Student: What is the target?

Tutor: A bacterial protein containing a type IV Mrr restriction endonuclease domain.

Student: Here is its sequence: MSSATSNAFELVKLIQRKAPEYLDLLTASTEVEFLVAFDSLLARAVNHLEKNARNLSGLGEEGLTAVLVGVLSMPGLSVTQETNSNGHVDVTVEADHCNPPRIVLGEAKIYSGPAYHIKGMTQLIGRYTTGREGRGLLIVYVQNENISGLTKSLRTRLDTILPLQQSGPTCDCSLKWSFTSRHKHSCGDEVEAVHVMCNLYIG

And the starting nanobody: QVQLQESGGGLVQAGGSLRLSCAASGNIYRNYLMGWYRQAPGKEREFVAGILRRITFYADSVKGRFTISRDNAKNTVYLQMNSLKPEDTAVYYCAALHVRTLEQYWGQGTQVTVSS

Predicted starting complex, target first:
């Protein structure tokens, strides 16, 4: 026979072995710790979609985002998707066990050139209301070959035109091909957009 | 493994309606994106409609005319096709995509023919 305490301990040990990022997320006590844990989960989710790009063919922005939401969702992390009347796919990530709740805002796009990318940035930055929102993600599904070259060209364009009150050049981040941009917000602080570049090319 | 069986196809006049069914051999509710695809002769298979939990989504060519739904008690997904056009003529396939493994399973297909 086993006790409830023994079963709970074995479950935690299993989670620690299989998904240590999950424990990091649930035990995060600061915004920085939360974002580090979340970034690790996001990187795994992106890589998983990339490895399975062939099975994701034809889904479009809504379908691809539904899969990403499904991969990211877990107890303690609420990930939701909404397609608004203009066809934009909004994503909201909330650590709903936290007080105050930790929130990550998102927009999702299939890459279709720099102008479309900037429209996605406009949509994402428009979701920052008071400036208390944590982080913004522009999730970009790249179905074209040469994501590295596409990303380099995109960053050159953003660094040249500095759209949406961009505060200097884009910066590297730990996610491959991905990068960040900073933008002045009406709250007086800068807000950060993380451009998550997901390689779904099916050669 | 999930086994899928489509039914409900047939011949219908333009402007008419059909409802396709996809019965699954196992529980599809939480872990599968269920979808309908179609393939016309000489064309590549194309996405039609999908459902994952509470989220539904559609190809532009069928928005407003087709509705995907699910009966969890029966492990069955439906595609209600209204205002059918001759260009909707195709073999329709049910597909299940496991959201964690991203493995994909297909039914055998059911023919839909829309006459003018």
């Amino acid at each position: 026979m086993s006790s409830a305490t023994s079963n709970a301990f074995e479950l935690v040990k299993l989670i620690q072995r299989k998904a240590p990022e999950y424990l990091d997320l649930l035990t995060a006590s600061t915004e920085v710790e939360f974002l580090v844990a979340f970034d690790s989960l996001l990187a795994r989710a992106v890589n998983h979609l990339e490895k399975n790009a062939r099975n994701l063919s034809g889904l479009g922005e809504e379908g691809l985002t539904a899969v990403l939401v499904g991969v990211l969702s877990m107890p303690g992390l609420s990930v939701t998707q909404e397609t608004n009347s203009n066809g934009h796919v909004d994503v909201t990530v909330e650590a709903d066990h936290c007080n105050p709740p930790r929130i990550v805002l998102g927009e999702a796009k299939i890459y279709s050139g720099p102008a479309y990318h900037i429209k996605g940035m406009t949509q994402l930055i428009g979701r920052y209301t008071t400036g208390r929102e944590g982080r913004g993600l522009l999730i970009v599904y790249v179905q074209n070959e040469n994501i590295s070259g596409l990303t380099k060209s995109l960053r050159t364009r953003l660094d040249t035109i500095l759209p949406l009150q961009q505060s200097g050049p884009t910066c590297d981040c730990s996610l491959k091909w991905s990068f960040t941009s900073r933008h002045k917000h009406s709250c007086g602080d800068e807000v950060e957009a993380v451009h998550v570049m997901c390689n779904l090319y099916i050669g | 493994q999930v086994q899928l069986q489509e039914s409900g196809g047939g011949l219908v006049q333009a402007g008419g309606s059909l409802r396709l069914s996809c019965a699954a051999s196992g529980n599809i509710y939480r872990n599968y994106l269920m979808g309908w695809y179609r393939q016309a002769p000489g064309k590549e298979r194309e996405f039609v409609a999908g459902i994952l939990r509470r989220i539904t989504f559609y190809a532009d060519s069928v928005k407003g005319r087709f509705t995907i739904s699910r009966d969890n008690a029966k492990n069955t997904v439906y595609l209600q096709m209204n205002s059918l056009k001759p260009e909707d003529t195709a073999v329709y396939y049910c597909a299940a995509l496991h959201v964690r493994t991203l493995e994909q399973y297909w039914g055998q297909g059911t023919q839909v023919t829309v006459s003018s």

Where is the site?

Tutor: Mostly on helices spanning target H48 to V71, with nearby loop residues and a strand carrying Q81. Numbering is sequential along each chain, with no antibody scheme. Every structure and binding effect here is computed, not measured.

Student: Each trial starts from the baseline, the best design so far. What does F57M do to binding?

Tutor: It is predicted to weaken it. The binder's F57, in CDR2, rests against target E62 and G63; with methionine, no reliable pose emerges. Glycine leaves helix backbone exposed, which may suit a flat ring better than a flexible chain.

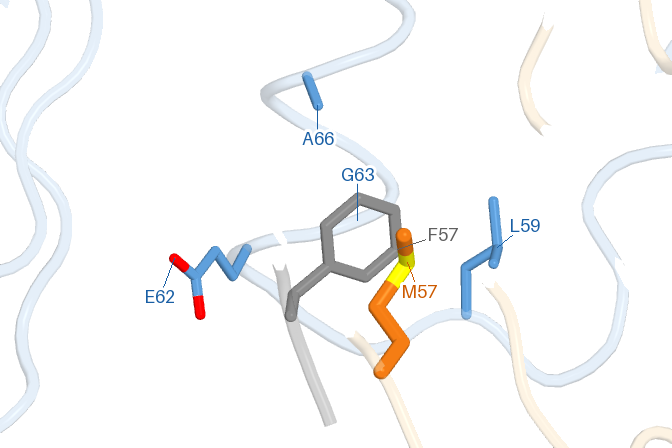
F57M near target E62 and G63, with the old side chain gray, the new one orange and target residues blue. The close-ups each come from a single predicted structure, whose polar contacts are dashed; some don't hold up in repeat predictions, and the text doesn't count them.

Student: Are L52I and F57Y worth making together?

Tutor: Probably not; binding is predicted to fall. Binder L52, in CDR2, lies against target A66, and the variant has no dependable placement. Either isoleucine's branching near the backbone or tyrosine's hydroxyl could be responsible.

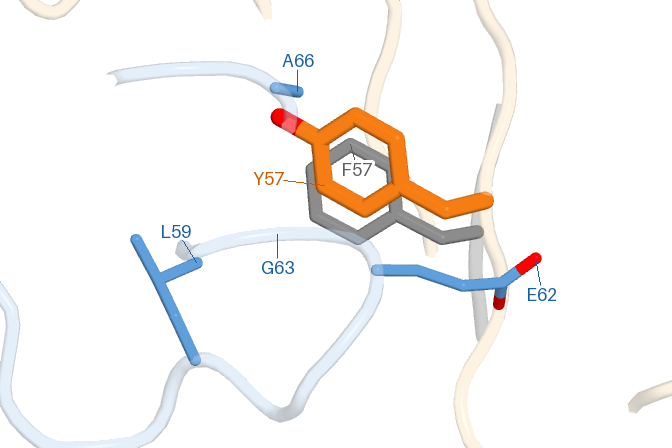
F57Y beside target E62, G63 and A66.

Student: Does L97S leave affinity intact?

Tutor: No, predicted affinity drops and the pose becomes uncertain. This CDR3 leucine only grazes target N55, L56 and V67, so contacts explain little. It may shelter that partly hydrophobic patch or support its own loop better than serine can.

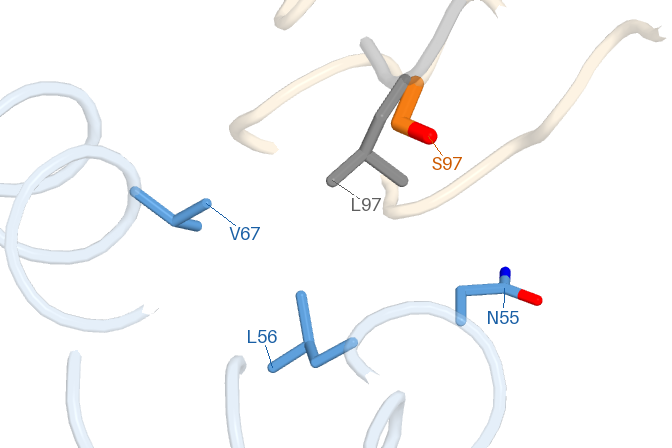
L97S overlaid on the baseline pose, near target N55, L56 and V67.

Student: Consider L33F with L97E. Do they raise, lower or preserve binding?

Tutor: They lower it in the prediction, leaving no trustworthy pose. Binder L33, in CDR1, brushes target L59, G63 and V67. A ring could crowd that space, or glutamate could put charge too near target L56 and V67.

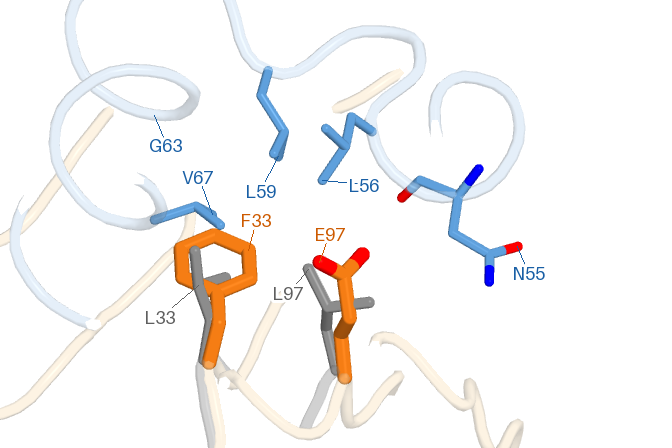
L33F and L97E overlaid on the baseline pose, near target L56, L59 and V67.

Student: What do I55F and Q104A do to the strength of the complex?

Tutor: They are expected to weaken it, and the binder's placement is unresolved. Its CDR2 I55 leans on target Q81, and its CDR3 Q104 on target N55. Extra bulk at the first or lost reach at the second might matter.

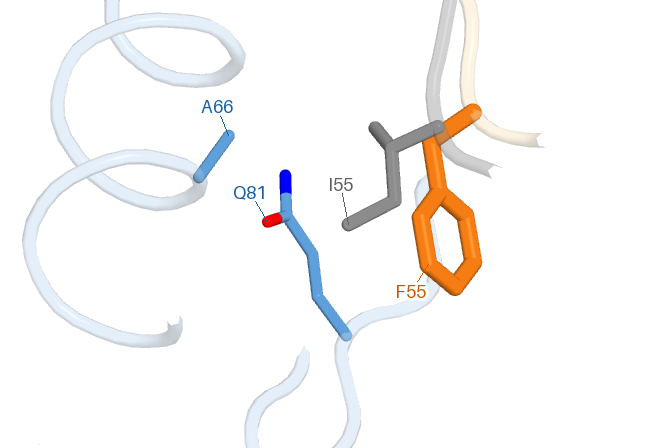
I55F beside target A66 and Q81.

Student: How does E103D compare with the baseline in affinity?

Tutor: The predictions match closely, so the baseline stays. Both acids at this CDR3 position just skim target N55, and shortening the side chain keeps its charge.

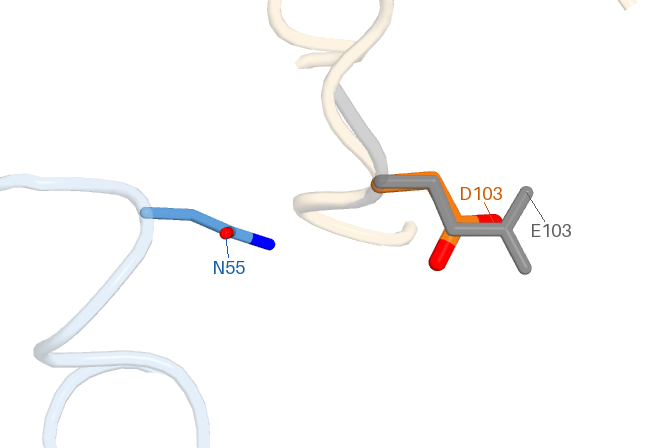
E103D beside target N55.

Student: What does T101P do to binding?

Tutor: It weakens predicted binding, with no settled pose. Binder T101 hardly meets target H48 and N52, but its CDR3 neighbors R100 and L102 hydrogen-bond through their backbones to target H48 and N55. Proline may bend the loop away from that arrangement.

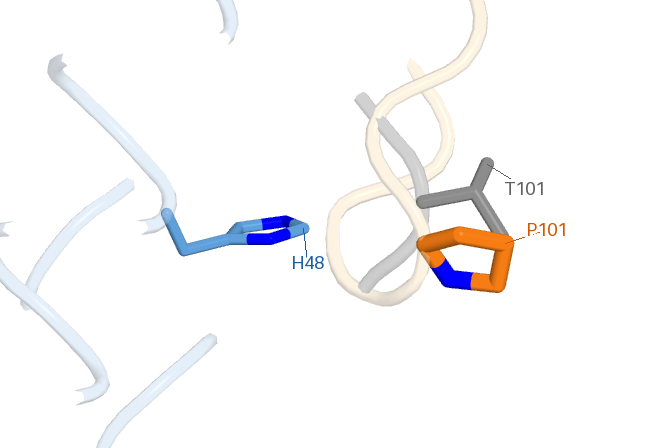
T101P beside target H48.

Student: I'm thinking about R30S with I55F. Worth it?

Tutor: Probably not; expected binding falls and the pose is unclear. Binder R30, in CDR1, has no lasting target contact. Both losing pairs with I55F suggest that a ring fits poorly by target Q81, though that swap is not isolated.

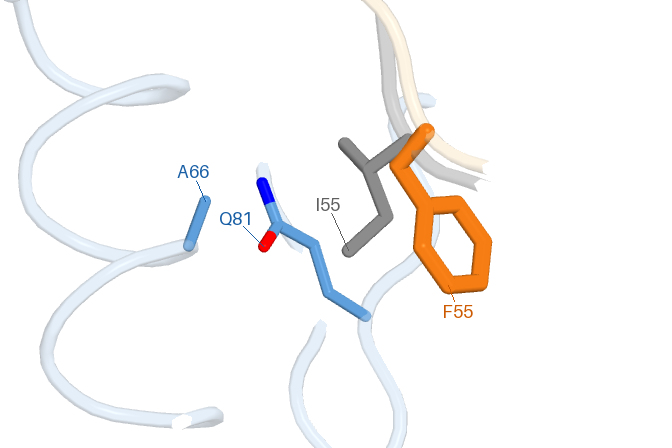
I55F overlaid on the baseline pose, near target A66 and Q81.

Student: Do L33F and F57Y leave affinity intact?

Tutor: No, computed affinity drops, without a credible pose. Both original residues border target G63, so enlarging them may crowd the helix. Neither can be blamed individually.

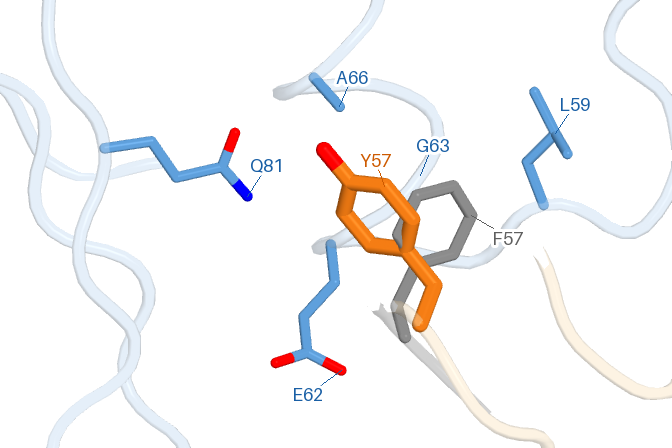
F57Y overlaid on the baseline pose, near target E62, G63 and A66.

Student: Consider R54Y with Q104L. Which way does binding go?

Tutor: Up, by prediction, and both swaps enter the baseline. Neither residue at CDR2 position 54 holds a steady contact here, while binder L104 sits against target N55 as glutamine did. Leucine may be cheaper to bury, but the contacts don't explain the gain or assign the credit.

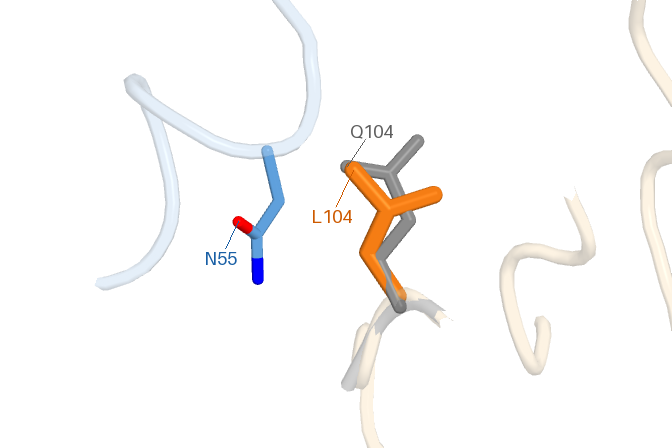
Q104L beside target N55.

Student: What does L52Y do to the strength of the complex?

Tutor: It greatly strengthens the modelled complex and joins the baseline. Leucine reached target A66; tyrosine covers both A66 and G70, and binder I55 now meets A66 too. Those small target residues, a helical turn apart, plausibly form a shallow shelf for the ring.

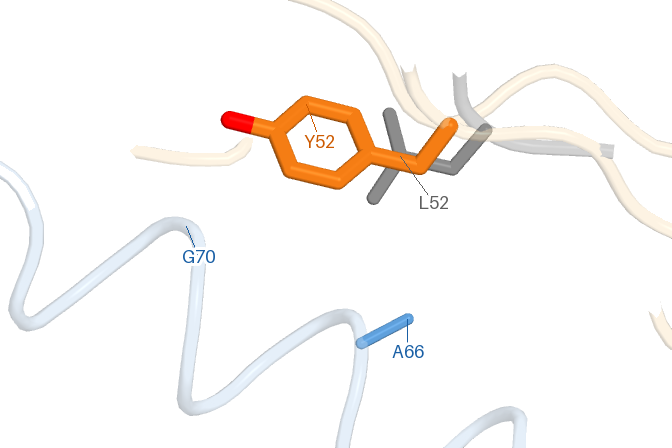
L52Y beside target A66 and G70.

Student: How does L33P with L102S compare with the baseline?

Tutor: It falls far short in predicted affinity, with no reliable placement. Binder L102 was nestled against target H48, L49, N52 and V67, while L33 grazed G63, A66 and V67. Serine may be too polar for its spot, or proline may distort the strand leaving CDR1.

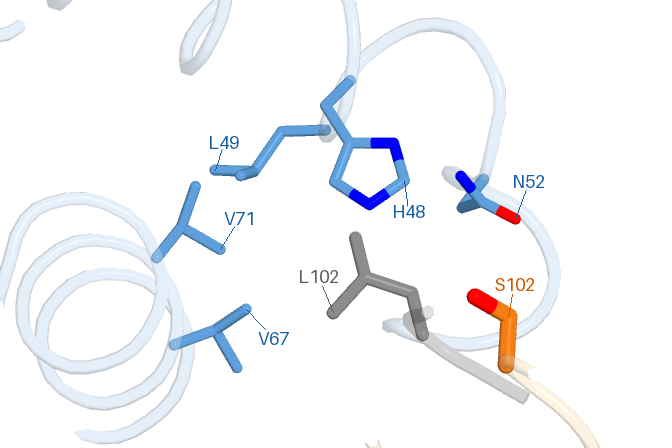
L102S overlaid on the baseline pose, near target H48, L49, N52 and V67.

Student: What do Y54S and L102A do to binding?

Tutor: Nothing notable; predicted binding holds steady, and neither is kept. Binder Y54 by now hydrogen-bonds to the target's Q81 backbone, a link serine loses. A102 retains only the N52 contact and its backbone bond to N55. Meanwhile, binder L33 settles against target L59, and V99 replaces R100 in bonding to target H48. These shifts may offset the losses.

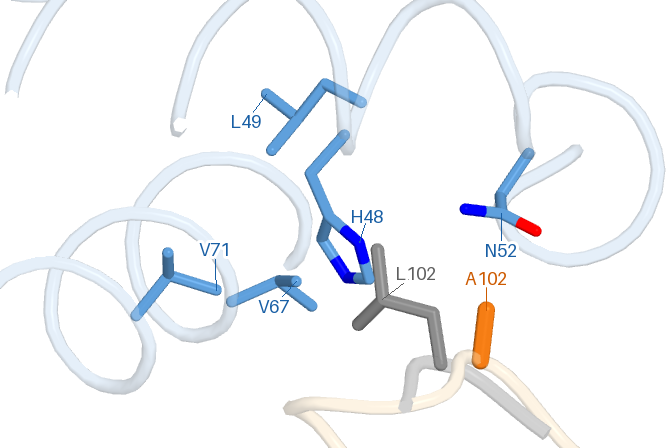
L102A near target H48, L49, N52 and V67.

Student: Are L33V and V99L worth making?

Tutor: Probably, yes. A gain in binding is predicted, and both carry forward. Binder V33 presses on target V67, which leucine only brushed. In CDR3, L99 keeps valine's contact with G70 and adds V67, which binder L97 now also engages. Closer hydrophobic packing seems to outweigh binder R100's lost hydrogen bond to the target's S73 backbone, though credit belongs to the pair.

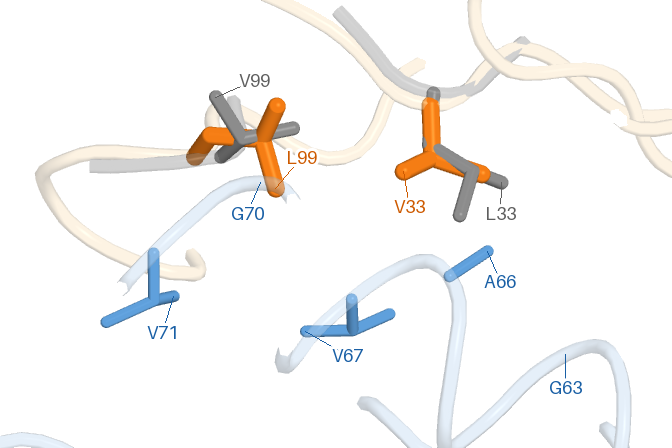
V99L and L33V near target A66, V67 and G70.

Student: Do Y52W and F57K leave affinity intact?

Tutor: No, predicted affinity drops sharply and no pose is dependable. Binder Y52 covered target A66 and G70, and F57 covered E62, G63 and A66. Tryptophan may be too large; lysine, despite the nearby acidic E62, gives up the flat ring.

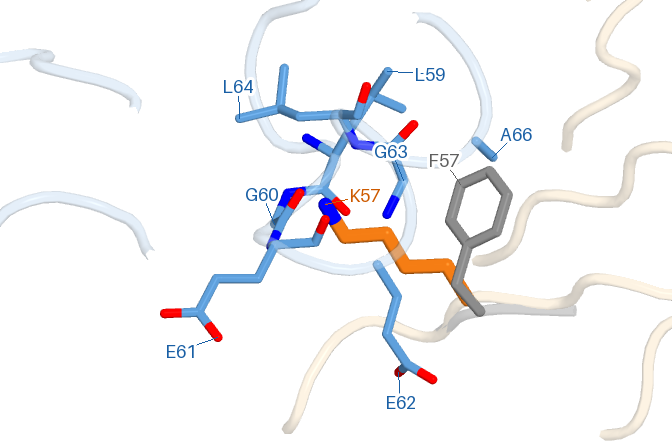
F57K overlaid on the baseline pose, near target E62, G63 and A66.

Student: Consider R53S with F57N. Is binding raised, lowered or preserved?

Tutor: Greatly lowered in the prediction, with placement uncertain. Binder R53, in CDR2, only skims target S73. The likelier cause is trading F57's broad nonpolar face for a small amide, although the swaps aren't separated.

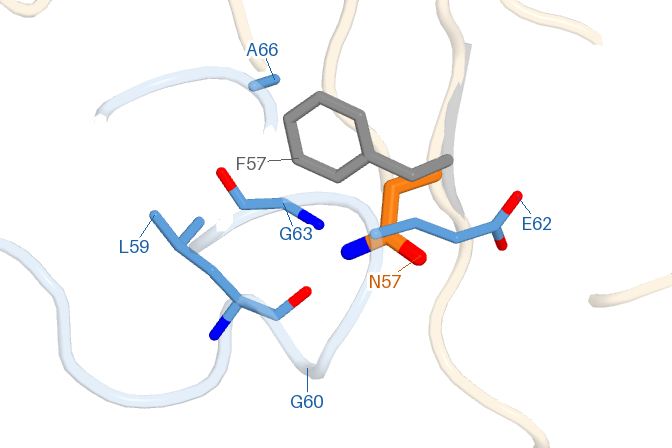
F57N overlaid on the baseline pose, near target E62, G63 and A66.

Student: What do L102T and E103Q do to the strength of the complex?

Tutor: They are predicted to weaken it severely, leaving no convincing pose. Binder L102 lay against target H48, L49 and N52, while E103 grazed N55. Since alanine was tolerated at 102, threonine's polarity or branching is more suspect than its size. Losing the charge at 103, which aspartate preserved, could also matter.

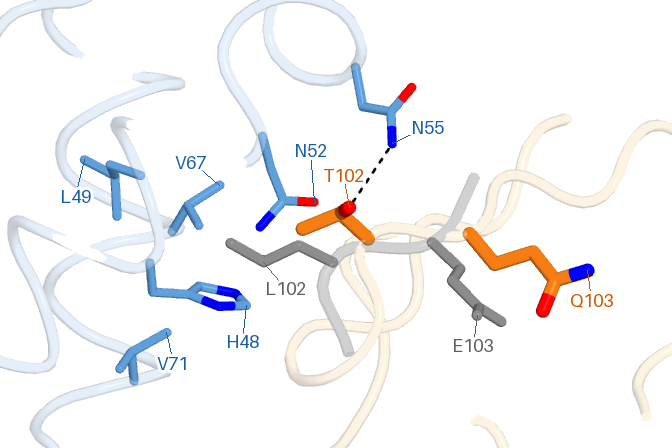
L102T and E103Q near target H48, L49, N52 and N55.

Student: Which design comes out best?

Tutor: The one carrying L33V, L52Y, R54Y, V99L and Q104L. Its predicted binding is far better than the start's, and its modelled interface is confident.

Its sequence is: QVQLQESGGGLVQAGGSLRLSCAASGNIYRNYVMGWYRQAPGKEREFVAGIYRYITFYADSVKGRFTISRDNAKNTVYLQMNSLKPEDTAVYYCAALHLRTLELYWGQGTQVTVSS

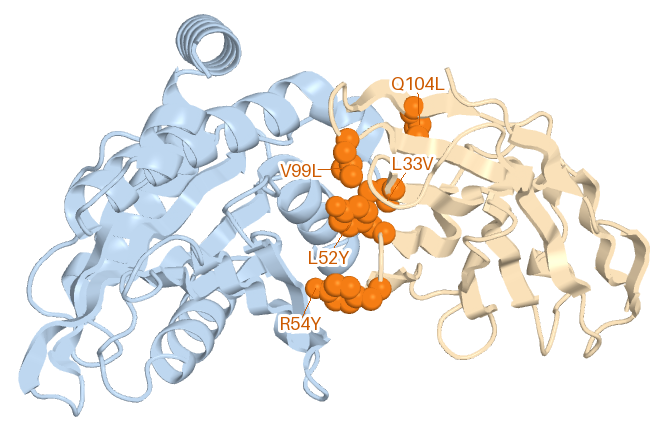
The final complex, with the target pale blue, the binder pale orange and side chains changed from the start as orange spheres.

Student: So what does this target want from a binder?

Tutor: The predictions favor aromatic rings over the small residues of its helix: binder Y52 on target A66 and G70, the clearest single gain, and F57 on E62, G63 and A66. They favor aliphatic side chains at binder 33, 97 and 99 around target V67, and isoleucine at 55 against A66 and Q81. Framework F47, never varied, covers target G58 and L59.

In CDR3, the favored design has backbone bonds from binder 100 and 102 to target H48 and N55, a nonpolar side chain at 102, and leucine at 104 against N55. Binder Y54's bond to target Q81 appears dispensable.

The predictions argue against replacing binder F57, putting serine at 97 or placing proline at 101. On the weaker evidence of paired swaps, they also disfavor phenylalanine at 33 or 55, proline at 33, tryptophan at 52, charge at 97 and polar side chains at 102.